Biochemist: The target is a DUF4286 domain-containing protein from Bacteroidota, possibly just one domain of it, and the starting design is an 80-residue minibinder.

Target: MIIYNVTVKVESDIADEWVSWMKKEHMPDLMTTGLFTDSRLCRLLEQDELEGRTYVAQYFCNSIDDYNRYISDHAQGMRDKGFARFGNKFIAFRTIMEIE

Starting design: QIVQAIGSLRFESAKIEFEFSFEADEDGDDDEEERERKKRRVKSFVEEYAEILQQLFGFDPDEAEEFKERMKERIEEAFR

Computed backbone of the complex, before any changes:
């Protein structure tokens, strides 16, 4: 089981809009690719929020091959949509993990 | 007018992809003070993420320091 993990710092003035967009549009779009079996969005607690809120979005894959196909076929388009909507107001780090 | 950085850093414990971008405001009026504020914001999140890397992704303190050092270089380059 593979987790595609996205950690995002989002400016406070757009955070509610960003969460709504994530839940109603962006995360469903990723799920529609058929390459992920589940997803979740969490707010990271006990963080300094002076510069914004920290969220973690996780997308679950059955295999690294499904993840690689997502990266090859879909990831750039999905990143472009987020940049077009919120590109001046967030910072992201992305990691790929395997459940042991 | 646009500060943008996208890339990846490889460590023994993980590969980290990063992305940050900032546009000038609608009038293109980013002054030096606003650029410094944006730079501080990215640096602050780098410090926060270094802690996350240690707590959740198995980085030891040396890897976390290397992550911060290399990200500081990328931030300075992006804001040059």

How does the binder sit?

Structural biologist: Its second strand pairs with the target's sheet through backbone hydrogen bonds, from binder Glu17 and Glu19 to target Arg94 and Ala92. Hydrophobic side chains from that strand and both binder helices gather around target Ile91 and Phe93, and the first helix adds salt bridges. All the structures and binding effects we discuss are computed predictions, with no measurement behind them.

Biochemist: Call the best design so far the parent. What do the binder mutations p.Lys15Tyr/p.Glu23Ile/p.Phe67Leu do to it?

Structural biologist: That design is predicted to bind far worse. In the parent, binder Lys15 and Glu23 only graze the target, while Phe67 rests against target Phe93. Losing that aromatic pairing may matter, but the mutant cannot be placed reliably and the mutations cannot be separated.

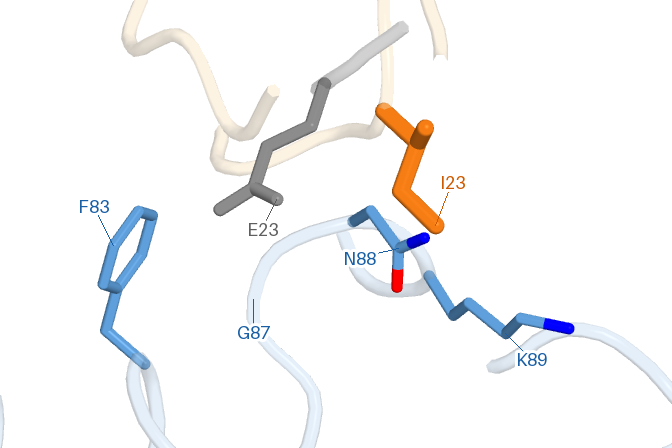
Mutation p.Glu23Ile overlaid on the parent's pose near target Phe83 and Asn88, with the old side chain gray, the new one orange and target residues blue. In every panel, a dashed line is a polar contact in that particular model; the text follows the consensus of the predictions, so the two can differ.

Biochemist: What about p.Phe45Leu/p.Glu48Lys?

Structural biologist: It is far less likely to bind, by the model, and its position is uncertain. Binder Phe45 normally spans target Thr7, Val8, Lys9, Ile91 and Phe93, and binder Glu48 forms a salt bridge with that same lysine. Leucine probably covers less of the patch, while the charge reversal would turn attraction into repulsion.

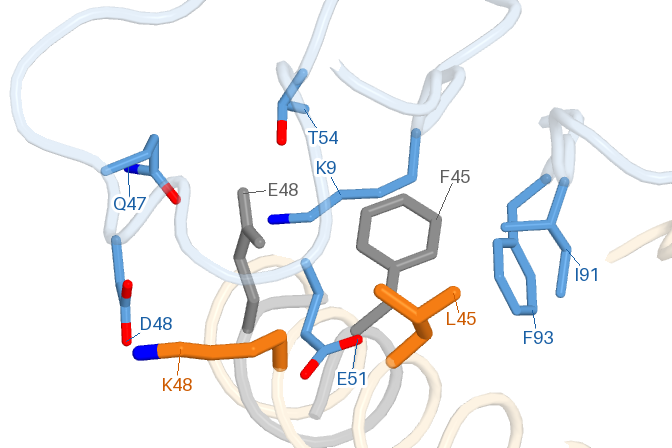
Mutations p.Phe45Leu/p.Glu48Lys with target Lys9, Thr54, Ile91 and Phe93.

Biochemist: And p.Glu19Gln/p.Phe57Tyr?

Structural biologist: This design is predicted to bind better and becomes the parent. Binder Gln19 keeps the backbone pairing and replaces the salt bridge to target Arg94 with a hydrogen bond and packing. Binder Tyr57 stays against target Met97 and gains a hydrogen bond to target Asn5, which phenylalanine has no hydroxyl to make. Either mutation could supply the gain.

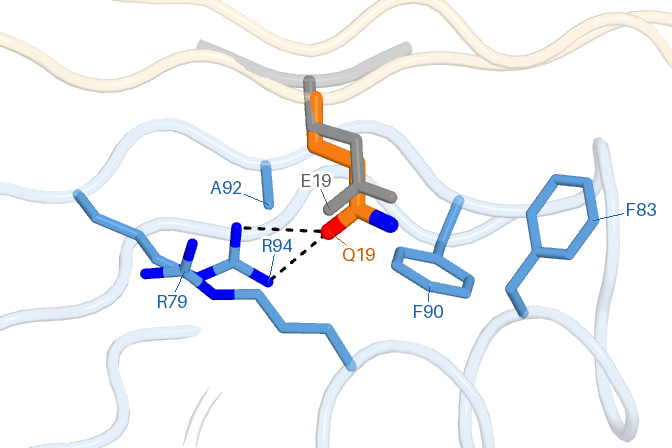
Mutation p.Glu19Gln beside target Arg79, Ala92 and Arg94.

Biochemist: How does p.Glu17Leu/p.Phe67Leu fare?

Structural biologist: It is expected to hurt badly, and no dependable arrangement emerges. The parent's Glu17 forms a salt bridge with target Arg79, which leucine cannot do. The binder also gives up a ring that touches target Phe93, so both losses may contribute.

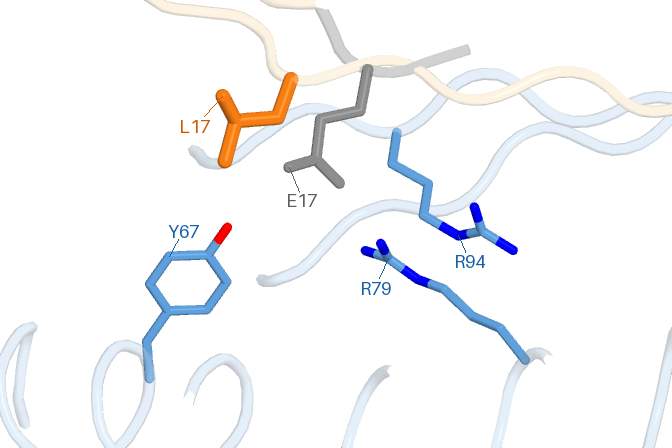
Mutation p.Glu17Leu overlaid on the parent's pose, with target Tyr67, Arg79 and Arg94.

Biochemist: What happens with p.Phe45Gln/p.Phe67Val?

Structural biologist: The pair is computed to be strongly unfavorable. Both original rings contact target Phe93. The new contacts are uncertain, but a polar amide and a short branched side chain are presumably poor cover for that hydrophobic surface.

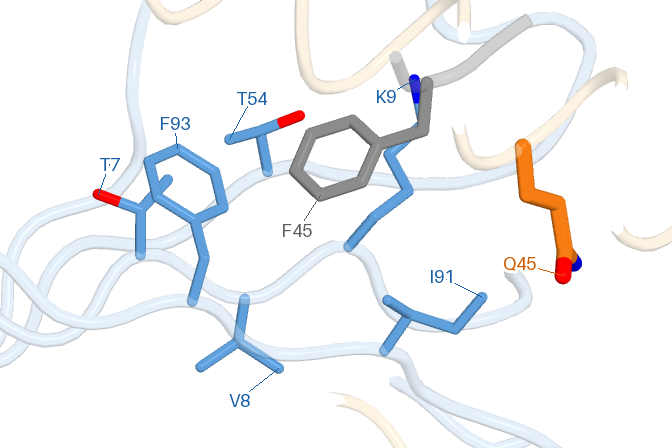
Mutation p.Phe45Gln among target Thr7, Lys9, Ile91 and Phe93.

Biochemist: And p.Arg10Thr/p.Arg35Ala/p.Arg41Ala?

Structural biologist: The design is predicted to bind much worse, with no clear docking position. Binder Arg10 and Arg35 have no consistent target partner, whereas binder Arg41 forms salt bridges with target Glu11 and Glu51. Removing those is the most direct explanation, though the other mutations could affect the binder's fold.

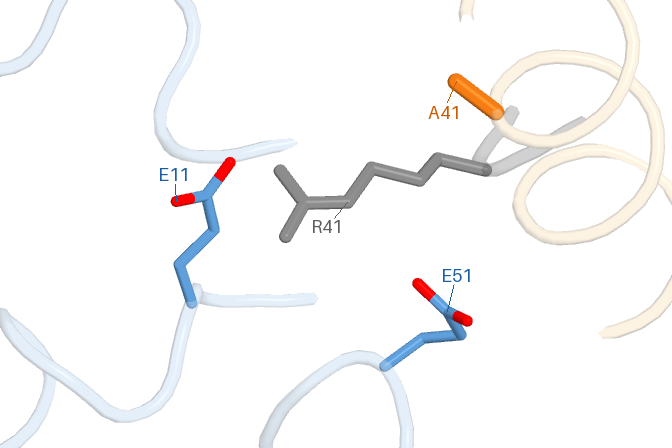
Mutation p.Arg41Ala overlaid on the parent's pose, with target Glu11 and Glu51.

Biochemist: What does p.Glu17Arg/p.Gln19Ala do?

Structural biologist: By the model, that design is much less likely to bind. Its geometry is unresolved, but binder Arg17 would put a positive charge near target Arg79, and binder Ala19 cannot make glutamine's side-chain hydrogen bond to target Arg94.

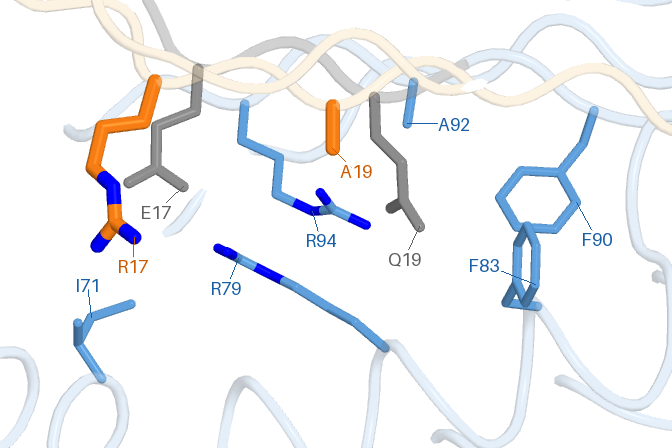
Mutations p.Glu17Arg/p.Gln19Ala overlaid on the parent's pose, with target Arg79, Ala92 and Arg94.

Biochemist: How about p.Ile16Val/p.Gln19Phe?

Structural biologist: It is expected to hurt greatly. Binder Ile16 sits against target Phe93, which the shorter valine only brushes. Binder Phe19 keeps the backbone pairing and meets target Arg79 and Phe90, but loses the hydrogen bond to target Arg94. The salt bridge from binder Glu17 also disappears, so the new packing apparently fails to cover the losses.

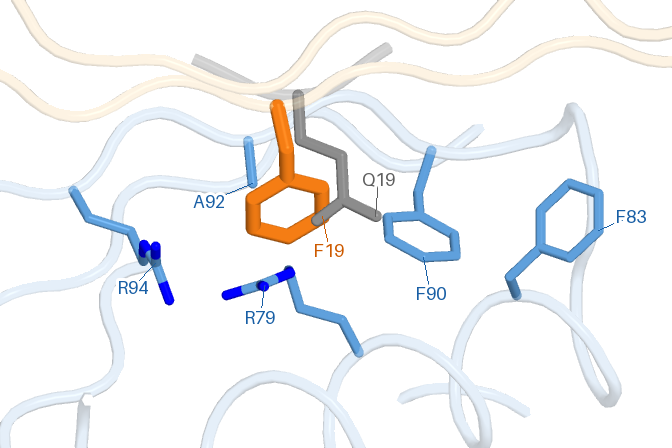
Mutation p.Gln19Phe with target Arg79, Phe90, Ala92 and Arg94.

Biochemist: And p.Phe20Tyr/p.Val42Ala?

Structural biologist: That is computed to be highly unfavorable. Both parent residues press on target Ile91. Tyrosine keeps the contact, but alanine hardly reaches. A gap in the packing or a hydroxyl in greasy surroundings could be responsible.

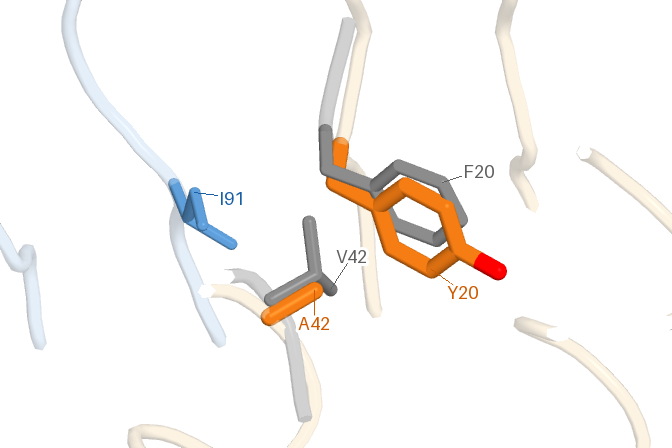
Mutations p.Phe20Tyr/p.Val42Ala around target Ile91.

Biochemist: What comes of p.Lys38Ile/p.Leu56Tyr?

Structural biologist: This design is predicted to bind far better and is the new parent. Binder Lys38 has no lasting target contact, but isoleucine settles against target Asn88. Binder Ser21 now meets that asparagine too, and binder Arg37 gains a salt bridge to target Glu11, suggesting that this end seats more closely. Binder position 56 has no stable target contact before or after, though it could contribute indirectly.

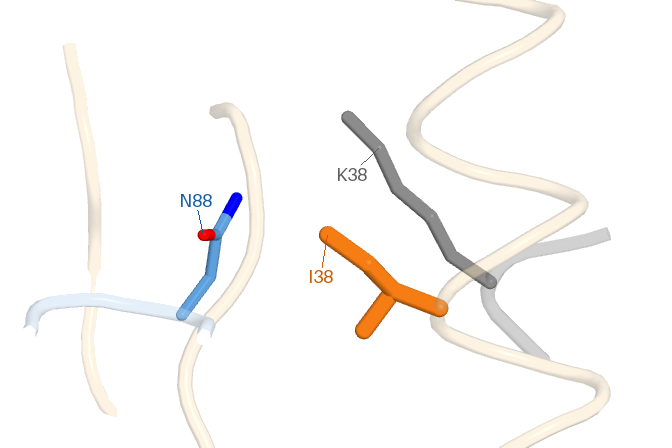
Mutation p.Lys38Ile beside target Asn88.

Biochemist: What about p.Ile52Leu/p.Met71Gln?

Structural biologist: It is far less likely to bind, by the model, and has no trustworthy placement. Binder Ile52 normally touches target Leu44, and binder Met71 touches target Phe93. Glutamine would bring polarity into that hydrophobic cluster, and leucine's different branching may also fit less well.

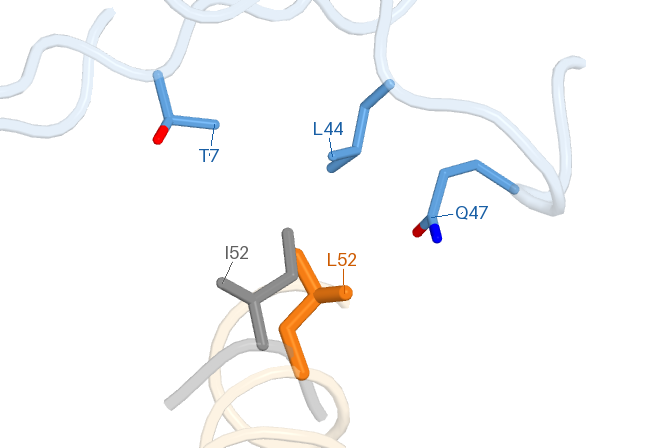
Mutation p.Ile52Leu with target Thr7, Leu44 and Gln47.

Biochemist: And p.Phe18Leu/p.Tyr57His?

Structural biologist: The design is predicted to bind about as well, so the parent stays. Binder Leu18 preserves the contact with target Phe93. Binder His57 loses tyrosine's hydrogen bond to target Asn5, but keeps one to target Thr95 and still lies against target Met97. Each replacement seems to retain enough of the original chemistry.

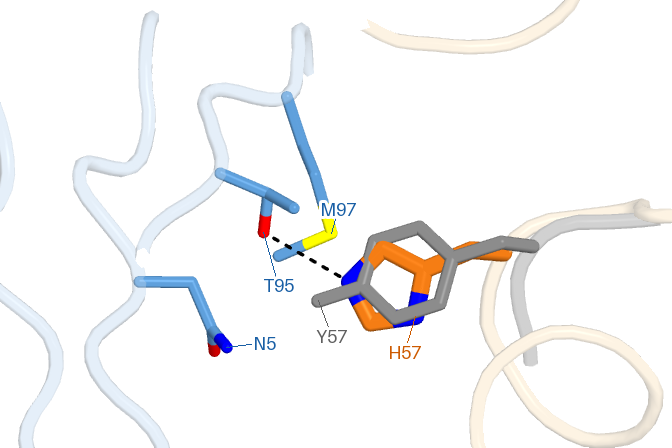
Mutation p.Tyr57His with target Asn5, Thr95 and Met97.

Biochemist: How does p.Glu34Lys/p.Phe45Asp fare?

Structural biologist: It is computed to be very unfavorable. Binder Asp45 gains a salt bridge to target Lys9 and still meets target Ile91, but abandons target Thr7, Val8 and Phe93. Binder position 34 loses its faint touch on target Asn88, as other packing there also goes. A charge pair appears to be a poor substitute for the ring's broad coverage.

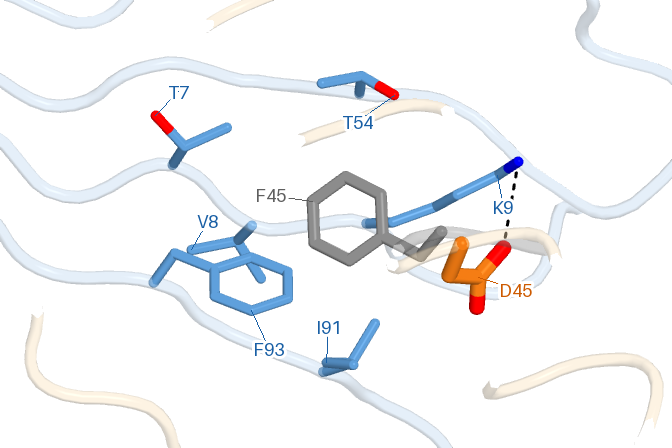
Mutation p.Phe45Asp among target Thr7, Lys9, Ile91 and Phe93.

Biochemist: What does p.Gln4Arg/p.Gln19Glu do?

Structural biologist: It is expected to make little difference and is not carried forward. Binder Arg4 keeps the contact with target Phe83, adding a salt bridge to target Asp80 and a hydrogen bond to the backbone of target Arg79. Binder Glu19 restores the salt bridge to target Arg94. Perhaps these charge pairs only repay the cost of shedding water.

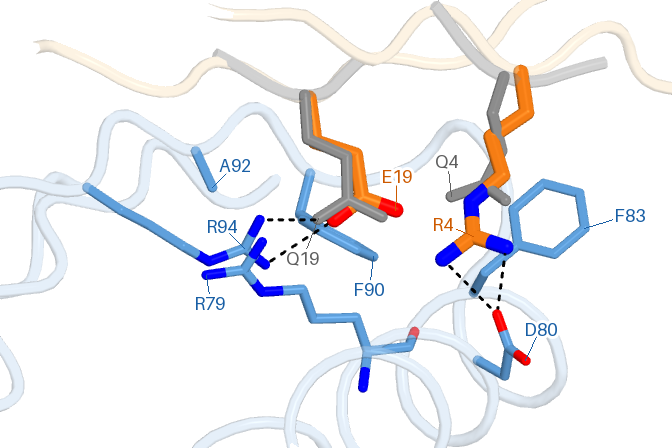
Mutations p.Gln4Arg/p.Gln19Glu with target Arg79, Asp80, Phe83 and Arg94.

Biochemist: And p.Phe45Tyr/p.Tyr49His?

Structural biologist: That design is predicted to bind far worse. Binder Tyr45 trades packing against target Thr7 and Val8 for a hydrogen bond to that threonine's backbone, while binder His49 still touches target Thr7 and Phe93. Extra polarity in this patch may be costly, and binder Arg37 and Ile38 also lose their contacts.

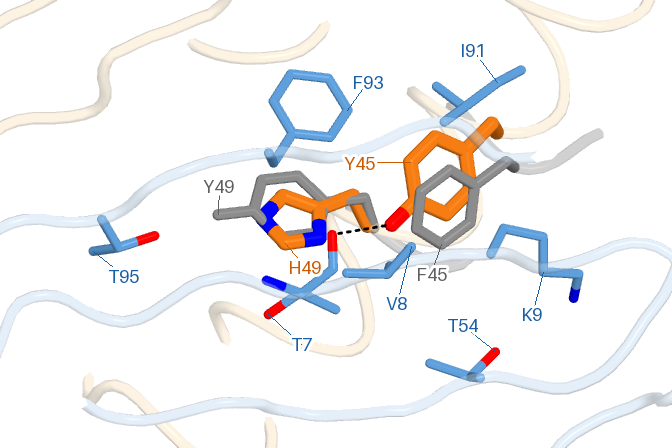
Mutations p.Phe45Tyr/p.Tyr49His with target Thr7, Val8, Ile91 and Phe93.

Biochemist: What about p.Ile2Leu/p.Tyr57Ser?

Structural biologist: It is expected to hurt severely. Binder Leu2 meets target Phe83 just as isoleucine does, but binder Ser57 loses tyrosine's hold on target Asn5, Thr95 and Met97. Serine is the likelier cause, since its hydroxyl lacks the reach and packing surface that a ring provides.

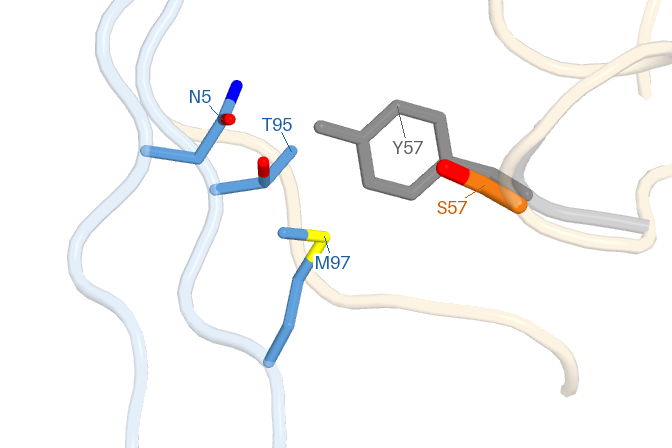
Mutation p.Tyr57Ser with target Asn5, Thr95 and Met97.

Biochemist: How about p.Ile6Leu/p.Ser13Gly/p.Ser44Lys?

Structural biologist: The combination is computed to be strongly unfavorable. Binder Leu6 gains contact with target Arg79. Binder Lys44 leans on target Glu51, which serine only skims, and forms a salt bridge with target Asp48. Those gains do not explain the result. However, binder Glu48 now lies near that aspartate, a possible repulsion, and glycine may loosen a binder loop that has no regular target contact.

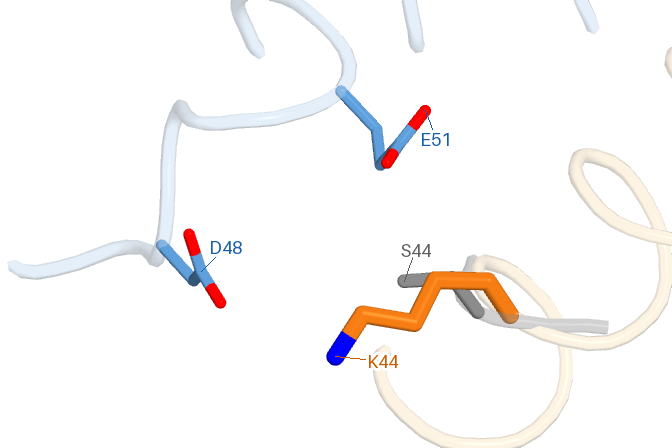
Mutation p.Ser44Lys beside target Asp48 and Glu51.

Biochemist: And p.Ile6Leu/p.Ala14Met/p.Ser21Ala?

Structural biologist: This design is more likely to bind, by the model, and becomes the parent. Binder Met14 reaches target Thr95, where alanine makes no consistent contact. Binder Ala21 keeps serine's packing against target Phe83 and Asn88, and binder Leu6 just grazes target Arg79. Binder Gln4 and Gln19 gain hydrogen bonds, although Glu48 loses one. Methionine's added surface plausibly helps, but the credit belongs to the set.

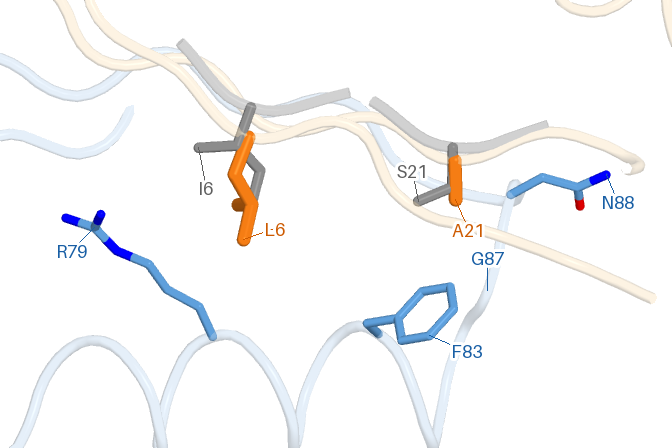
Mutations p.Ile6Leu/p.Ser21Ala with target Arg79, Phe83, Gly87 and Asn88.

Biochemist: Which design is best overall?

Structural biologist: That one, carrying p.Ile6Leu/p.Ala14Met/p.Glu19Gln/p.Ser21Ala/p.Lys38Ile/p.Leu56Tyr/p.Phe57Tyr. It is predicted to bind far better than the start, with a confidently modelled interface.

Final design: QIVQALGSLRFESMKIEFQFAFEADEDGDDDEEERERIKRRVKSFVEEYAEILQQYYGFDPDEAEEFKERMKERIEEAFR

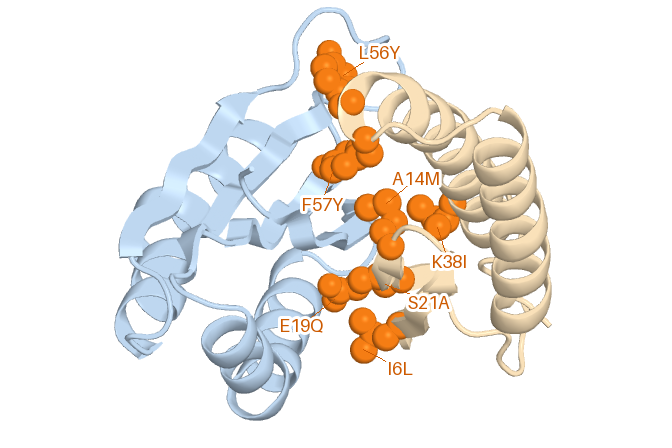
The whole final complex, with the target pale blue, the binder pale orange and side chains that differ from the start as orange spheres.

Biochemist: So what does this target want from a binder?

Structural biologist: The predictions favor a paired strand beside hydrophobic cover for target Ile91 and Phe93. On the binder, Phe45 spans both, Phe20 and Val42 cover the isoleucine, and Ile16, Phe18, Tyr49, Phe67 and Met71 surround the phenylalanine. Leucine seems tolerable at binder position 18.

Around that center, they favor complementary charges: binder Glu17 for target Arg79, binder Arg37 and Arg41 for target Glu11, and binder Glu48 for target Lys9. Binder position 19 suits a hydrogen-bonding glutamine or glutamate, and position 57 a polar ring such as tyrosine or histidine. The favored designs also extend nonpolar packing, from binder Ile38 to target Asn88 and from binder Met14 to target Thr95.

Because the mutations come in groups, each preference is an inference. Still, the predictions argue against replacing binder Phe45 or Phe67, making the central cluster more polar, removing or reversing the matched charges, or giving up broad packing for one more salt bridge.